The target was the Cullin N-terminal domain-containing protein from Oryzinae.

Target sequence: MTTRSQIQPLPFRRMRMDAALAASSCQAVTDAIRDIYAQDMEKLNFEQLYRRVYEVVLNKHGELMYSEVATALMAEVEGLRTSLVAVADDGGGGGSFLRELLSKWRRHTEAVAAVRDMVMYMERTFVVTYRKVSVQELGVKLWRDGVVCSGDVMPRLVEAVRRERAAAEPGELMAGVAEMLTKLGDKVLSQVMDASSVDDYSSASLEKSVMDASSVDDYSSASLEKSVSEYQ

Starting nanobody, numbered sequentially along the chain: QVQLVESGGGLVQAGGSLRLSCGASGTFDEIFIMGWYRQASGKQRELVASIFGRRSTNYADSVKGRFTISRDNAKNTVYLQMNSLKPEDTAVYYCKADALIGPEEYQYWGQGTQVTVSS

A model of the two together, with the target as the first chain:
Amino acid sequence: MTTRSQIQPLPFRRMRMDAALAASSCQAVTDAIRDIYAQDMEKLNFEQLYRRVYEVVLNKHGELMYSEVATALMAEVEGLRTSLVAVADDGGGGGSFLRELLSKWRRHTEAVAAVRDMVMYMERTFVVTYRKVSVQELGVKLWRDGVVCSGDVMPRLVEAVRRERAAAEPGELMAGVAEMLTKLGDKVLSQVMDASSVDDYSSASLEKSVMDASSVDDYSSASLEKSVSEYQ
Amino acid sequence: QVQLVESGGGLVQAGGSLRLSCGASGTFDEIFIMGWYRQASGKQRELVASIFGRRSTNYADSVKGRFTISRDNAKNTVYLQMNSLKPEDTAVYYCKADALIGPEEYQYWGQGTQVTVSS
Repeated sequence: MTTRSQIQPLPFRRMRMDAALAASSCQAVTDAIRDIYAQDMEKLNFEQLYRRVYEVVLNKHGELMYSEVATALMAEVEGLRTSLVAVADDGGGGGSFLRELLSKWRRHTEAVAAVRDMVMYMERTFVVTYRKVSVQELGVKLWRDGVVCSGDVMPRLVEAVRRERAAAEPGELMAGVAEMLTKLGDKVLSQVMDASSVDDYSSASLEKSVMDASSVDDYSSASLEKSVSEYQ
Repeated sequence: QVQLVESGGGLVQAGGSLRLSCGASGTFDEIFIMGWYRQASGKQRELVASIFGRRSTNYADSVKGRFTISRDNAKNTVYLQMNSLKPEDTAVYYCKADALIGPEEYQYWGQGTQVTVSS
């Protein structure tokens, strides 16, 4: 027989899952998230981690797992913000800050992809059923709101972009920044690009504003409303 | 339902190489845990290698450094590259898919392909 029936669910799982066992499994997953963000993934057994997530969610502890994963992602993003802010001002170019920002963005997106794979059973069942924010969407929200739009990053980002745009030849650094901001949303992209263009109110500035406005049903106060909506 | 079909087995001299392929048909999911098992005559079936997505692989100690599992999700195919083959690698090799995507765990097996390594 080349195909066989699924192994029966373990009898132990028909009893209420011990809260300590569920917490232990969540701890293994959050420890793995830390290792993923530390770029130390080779030691992780993603198969075993997936099986632990499967068991936790199957035994009705999906809310605990989701809450722990979300909290861990938030903590890792906060660590990335803190280390980004610690980057010294290089006095003139802004390129050091932008390189660090993009490096950390890539680390974050790769980490989120790995976390999504690890928790895919939760994503396809618990998250869908209870209409939770997916891990990928949470990753975007955390970076946008917790890093880029934070009070200690946004001013530095705007200044670094302004200096880089004033350079004789904008390079791949600006392309990377634009790509990141596009993934975070048109409003954040427009906010940064508009704020960083202050020294050039000529026909070129008007052309850019018109191009941005073609996507812009709410150049007015809508970004405030959208920010409040996304936190609910 | 998933059906698994292995190919690539055969007779090879010690030190040689073979590449096994396992094609999946029917409903297939990227999160299936895919693996290769082998069963020598008179012995229990044993894990050779397993792969979860592109994230992790596991190998039996006896094949580490010689065998490589890989996966092409676009083609729903799993490969086992077997190098430096030894007579003790002689066995029927089976492809397996573990489906942990619903309330019950399902396992799917291929029919097997014979690998014979002559000294």

Every effect on binding described here came from a computed assessment of a predicted structure, and none was measured.

The first variant changed the binder's Glu105 to Tyr in CDR3, where the glutamate had formed a salt bridge with target Arg51. The modelled interface deteriorated sharply against the starting design, which remained the baseline. The tyrosine lay against target Tyr54, but the salt bridge was gone, the nanobody shifted, and its Ile31 left target Tyr50 and Met120. An aromatic contact was apparently a poor substitute for the charge pair.

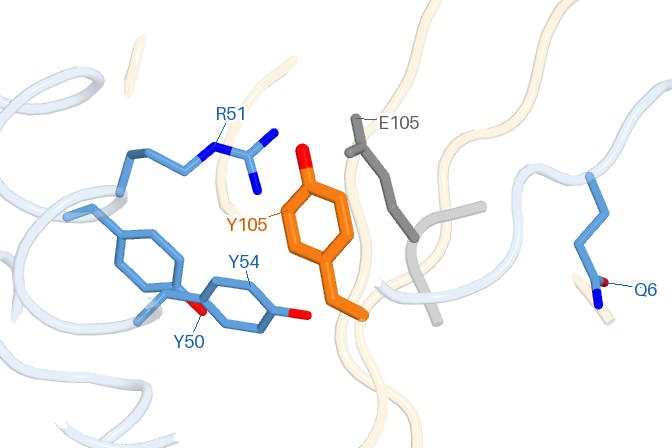
Glu105 to Tyr, with the old side chain in gray, the new one in orange, and target Gln6, Tyr50, Arg51 and Tyr54 in blue. Dashes in these pictures mark polar contacts in a single prediction; some don't hold up in repeat predictions, and the text doesn't count them.

Tyr106 to Gln altered the neighbouring CDR3 residue, which had no lasting contact with the target. The modelled interface improved, and this variant became the baseline. The glutamine made no lasting contact either, but the nanobody settled differently. Its Glu30 reached target Arg116 and Met120, coming near the like-charged Asp117, while its Asp29 and Ile31 lost contacts. The benefit was presumably indirect, since contacts at position 106 did not explain it.

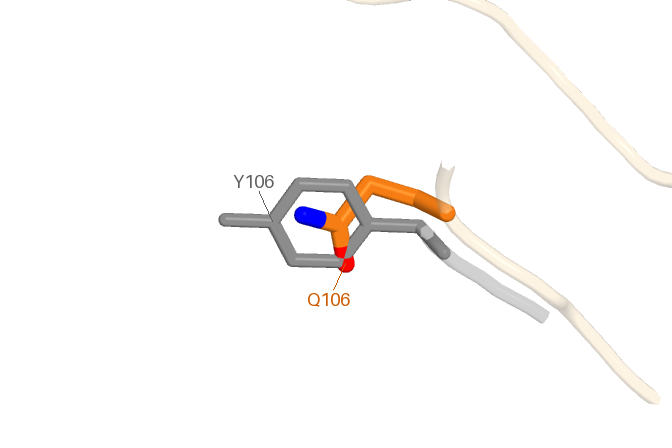
Tyr106 to Gln, with the old binder superimposed on the new pose and no target residue near enough to draw.

In CDR2, Gly53 to Lys added a side chain where there had been no stable contact. This improved the modelled interface and was carried forward. The lysine lay along target Asp117 and Met120 and formed a salt bridge with the aspartate, which probably outweighed its closeness to the positive Arg116. Elsewhere, binder Asn58 gained hydrogen bonds to target Asn45 and Glu47, while CDR3 lost contacts with target Tyr121.

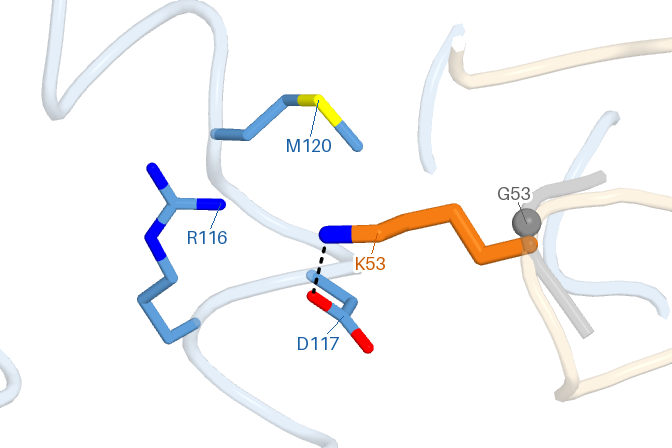
Gly53 to Lys beside target Arg116, Asp117 and Met120.

Leu100 to Arg replaced a CDR3 side chain that rested against target Met120 and Arg124. The modelled interface deteriorated, so the leucine stayed. In a shifted pose, the arginine still touched Arg124 but no longer Met120. Giving up a hydrophobic contact while bringing positive charges together was the likely cost.

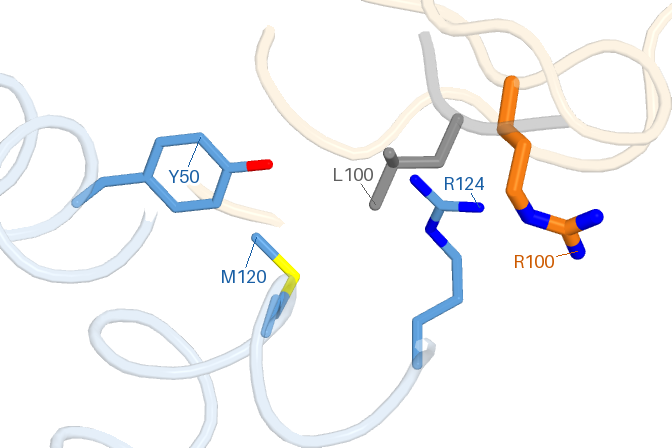
Leu100 to Arg with target Tyr50, Met120 and Arg124.

Phe52 to Pro removed a CDR2 ring that sat among target Phe46, Glu47, Tyr50, Asp117 and Met120. A large deterioration of the modelled interface followed, and the baseline stood. Proline retained only Phe46, and the nanobody moved. It was probably too small to cover this patch, and its constrained backbone may also have disturbed the loop.

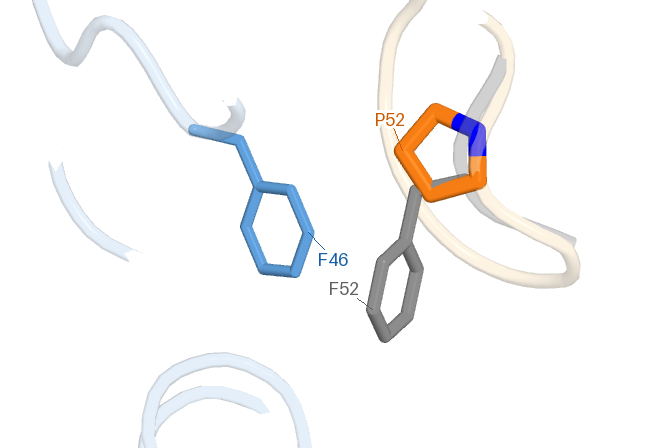
Phe52 to Pro near target Phe46, with the old binder superimposed on the new pose.

Further along CDR2 came Ser56 to Ile. The serine had touched target Phe46 and hydrogen-bonded to its backbone. The modelled interface deteriorated markedly, and the replacement was dropped. In the rearranged complex, isoleucine touched target Met41, Phe46, Ala114 and Asp117, and its backbone bonded to Asp117, but the bond to Phe46 was lost. A small, well-placed hydroxyl seemed to matter more here than broader contact.

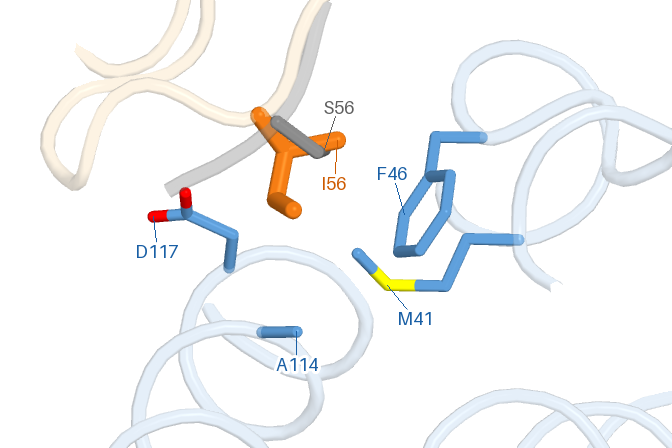
Ser56 to Ile among target Met41, Phe46, Ala114 and Asp117, with the old binder overlaid on the new pose.

Asn58 to Lys changed the CDR2 residue that hydrogen-bonded to target Asn45 and Glu47. The modelled interface improved, and Lys58 joined Gln106 and Lys53 in the baseline. The lysine exchanged those bonds for a salt bridge with Glu47, plausibly a better match for that acidic side chain. Other contacts adjusted too: binder Ser56 gained a hydrogen bond to the backbone of target Leu44, and binder Glu30 took over from Asp29 as the salt-bridge partner of target Arg124.

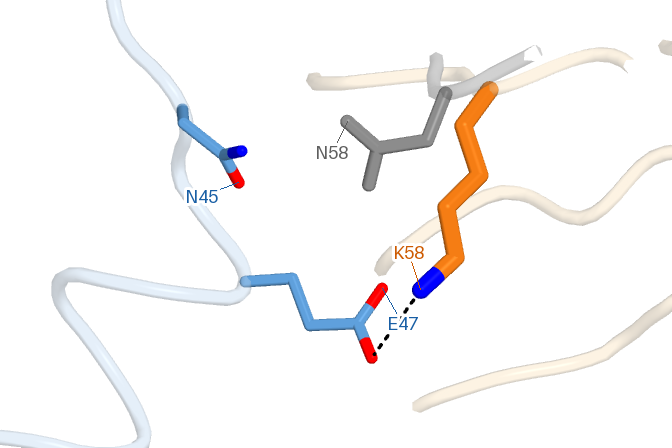
Asn58 to Lys with target Asn45 and Glu47.

Lys53 to His revisited a binder residue that now leaned on target Asp117, without a steady salt bridge, and remained near Arg116. The modelled interface was essentially unchanged, and the lysine was retained. Histidine kept the Asp117 contact without the like-charge pairing, suggesting that a full positive charge was dispensable here in this baseline.

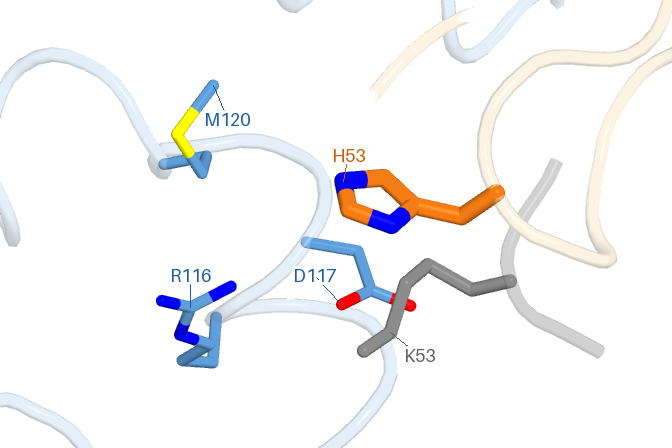
Lys53 to His beside target Arg116, Asp117 and Met120.

Leu100 to Pro returned to the CDR3 leucine, which by then lay against target Tyr121 and Arg124. The modelled interface deteriorated severely, and the variant was set aside. With the nanobody repositioned, proline instead touched target Tyr50 and made a backbone hydrogen bond to Arg51. Its ring may have reshaped CDR3, and, like arginine, it failed to reproduce the leucine's packing.

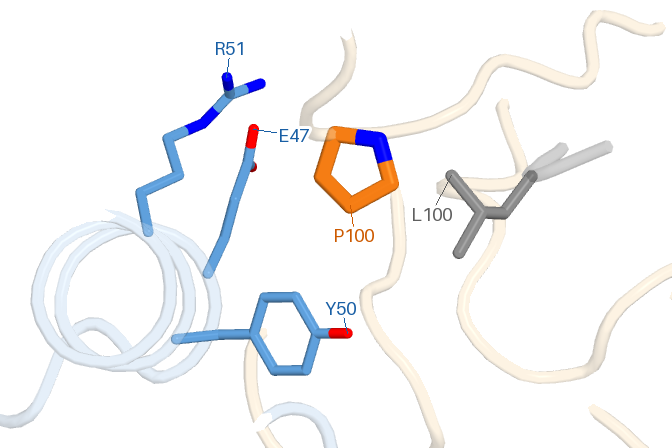
Leu100 to Pro with target Glu47, Tyr50 and Arg51, the old binder overlaid on the new pose.

In CDR1, Ile33 to His exchanged a side chain that touched target Glu47. The modelled interface held about level, leaving the baseline as it was. Histidine made the same contact, although binder Ser56 slipped away from target Asn45. The position evidently did not require an aliphatic residue.

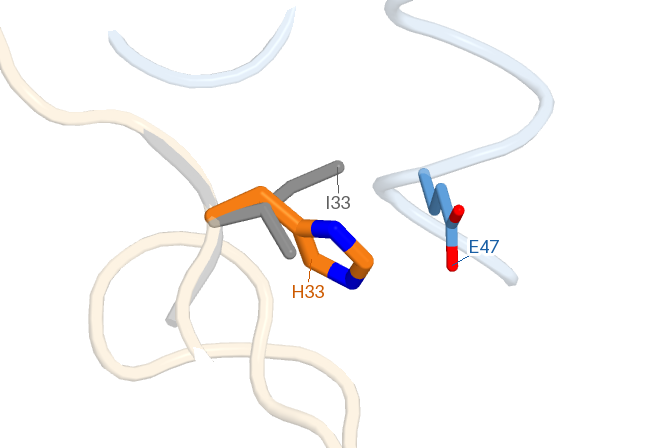
Ile33 to His next to target Glu47.

Glu105 to Ile replaced a binder glutamate that now hydrogen-bonded to target Tyr50 and touched Tyr54, besides pairing with Arg51. The modelled interface deteriorated greatly, so the glutamate was kept. Isoleucine preserved only the Tyr54 contact, and the pose changed. Tyrosine had behaved similarly, which pointed to the carboxylate and its salt bridge as the important feature.

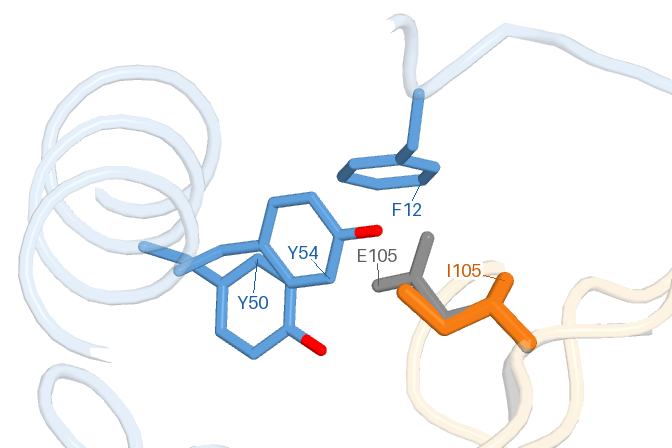
Glu105 to Ile with target Phe12, Tyr50 and Tyr54, the old binder superimposed on the new pose.

Lys58 to His altered the binder's salt-bridge partner for target Glu47. Here the modelled interface deteriorated, and the lysine stayed. Histidine touched target Asn45 and Glu47 without forming a charge pair, and as the nanobody shifted, its Ser56 lost the bond to target Leu44. Being shorter and mostly neutral, histidine probably shared asparagine's limitation.

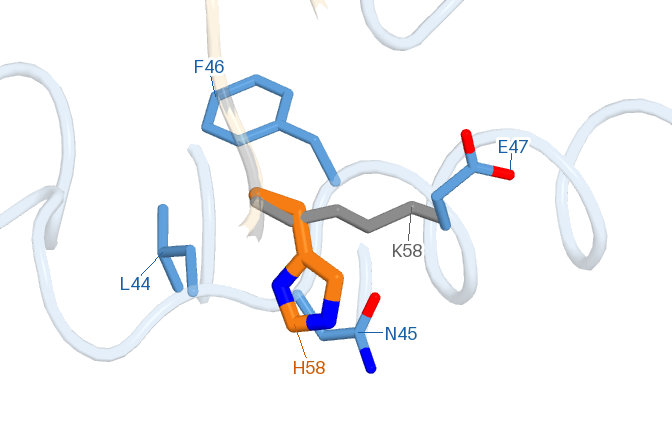
Lys58 to His near target Leu44, Asn45, Phe46 and Glu47, with the old binder overlaid on the new pose.

Phe52 to Tyr added a hydroxyl to the CDR2 ring nestled against target Phe46, Glu47, Tyr50 and Asp117. There was no appreciable change in the modelled interface, and phenylalanine remained. Tyrosine kept all those contacts and added a hydrogen bond to the backbone of Asp117. Taken with the proline result, this suggested that the ring did most of the work.

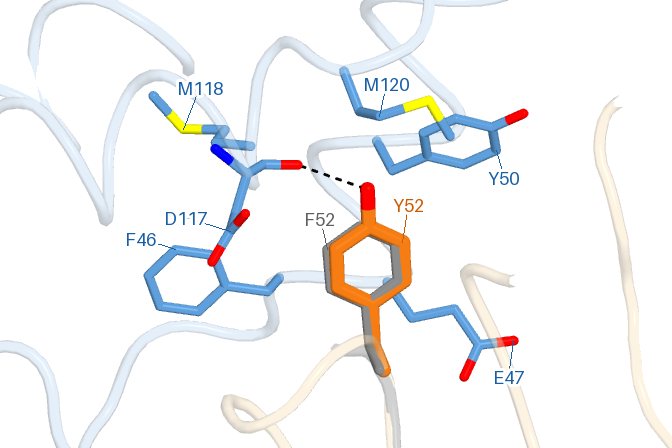
Phe52 to Tyr among target Phe46, Glu47, Tyr50, Asp117, Met118 and Met120.

Asp29 to Gln changed a CDR1 residue whose backbone hydrogen-bonded to target Arg124. The modelled interface stayed much the same, and the replacement was not adopted. Glutamine preserved the bond, presumably because a main-chain contact depended little on the side chain.

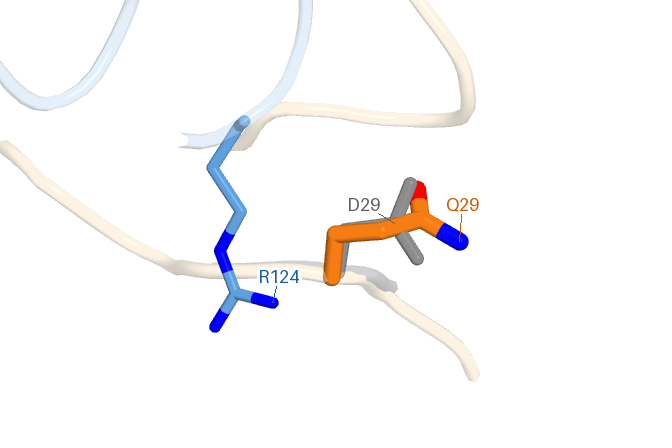
Asp29 to Gln beside target Arg124.

The best design overall combined Gly53 to Lys, Asn58 to Lys and Tyr106 to Gln. Its modelled interface was greatly improved over the start and was predicted with confidence.

Final sequence: QVQLVESGGGLVQAGGSLRLSCGASGTFDEIFIMGWYRQASGKQRELVASIFKRRSTKYADSVKGRFTISRDNAKNTVYLQMNSLKPEDTAVYYCKADALIGPEEQQYWGQGTQVTVSS

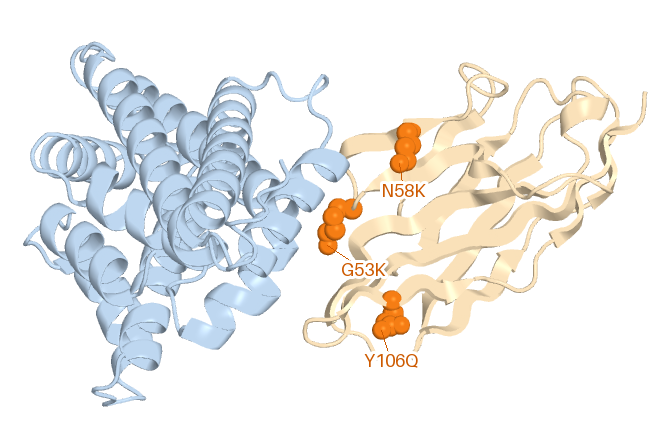
The whole final complex, with the target in pale blue, the binder in pale orange, and the side chains that differ from the start as orange spheres.

Taken together, the predictions favored a binder with an aromatic ring at position 52, either Phe or Tyr, spanning the target's helical surfaces around Phe46, Tyr50 and Asp117. They also favored complementary charges, with binder Glu105 facing target Arg51 and binder Lys58 facing target Glu47. Binder Glu30 and Arg55 formed further salt bridges, though neither was varied. A small hydrogen-bonding serine suited position 56 beside the backbone of target Phe46, and leucine suited position 100 against target Tyr121 and Arg124. Position 53 benefited from a side chain that reached target Asp117, Lys and His serving about equally, while Gln106 seemed to help indirectly. Positions 29 and 33 tolerated the replacements tried. The predictions disfavored proline at 52 or 100, arginine at 100 beside target Arg124, isoleucine at 56, and loss of the charge at 58 or 105.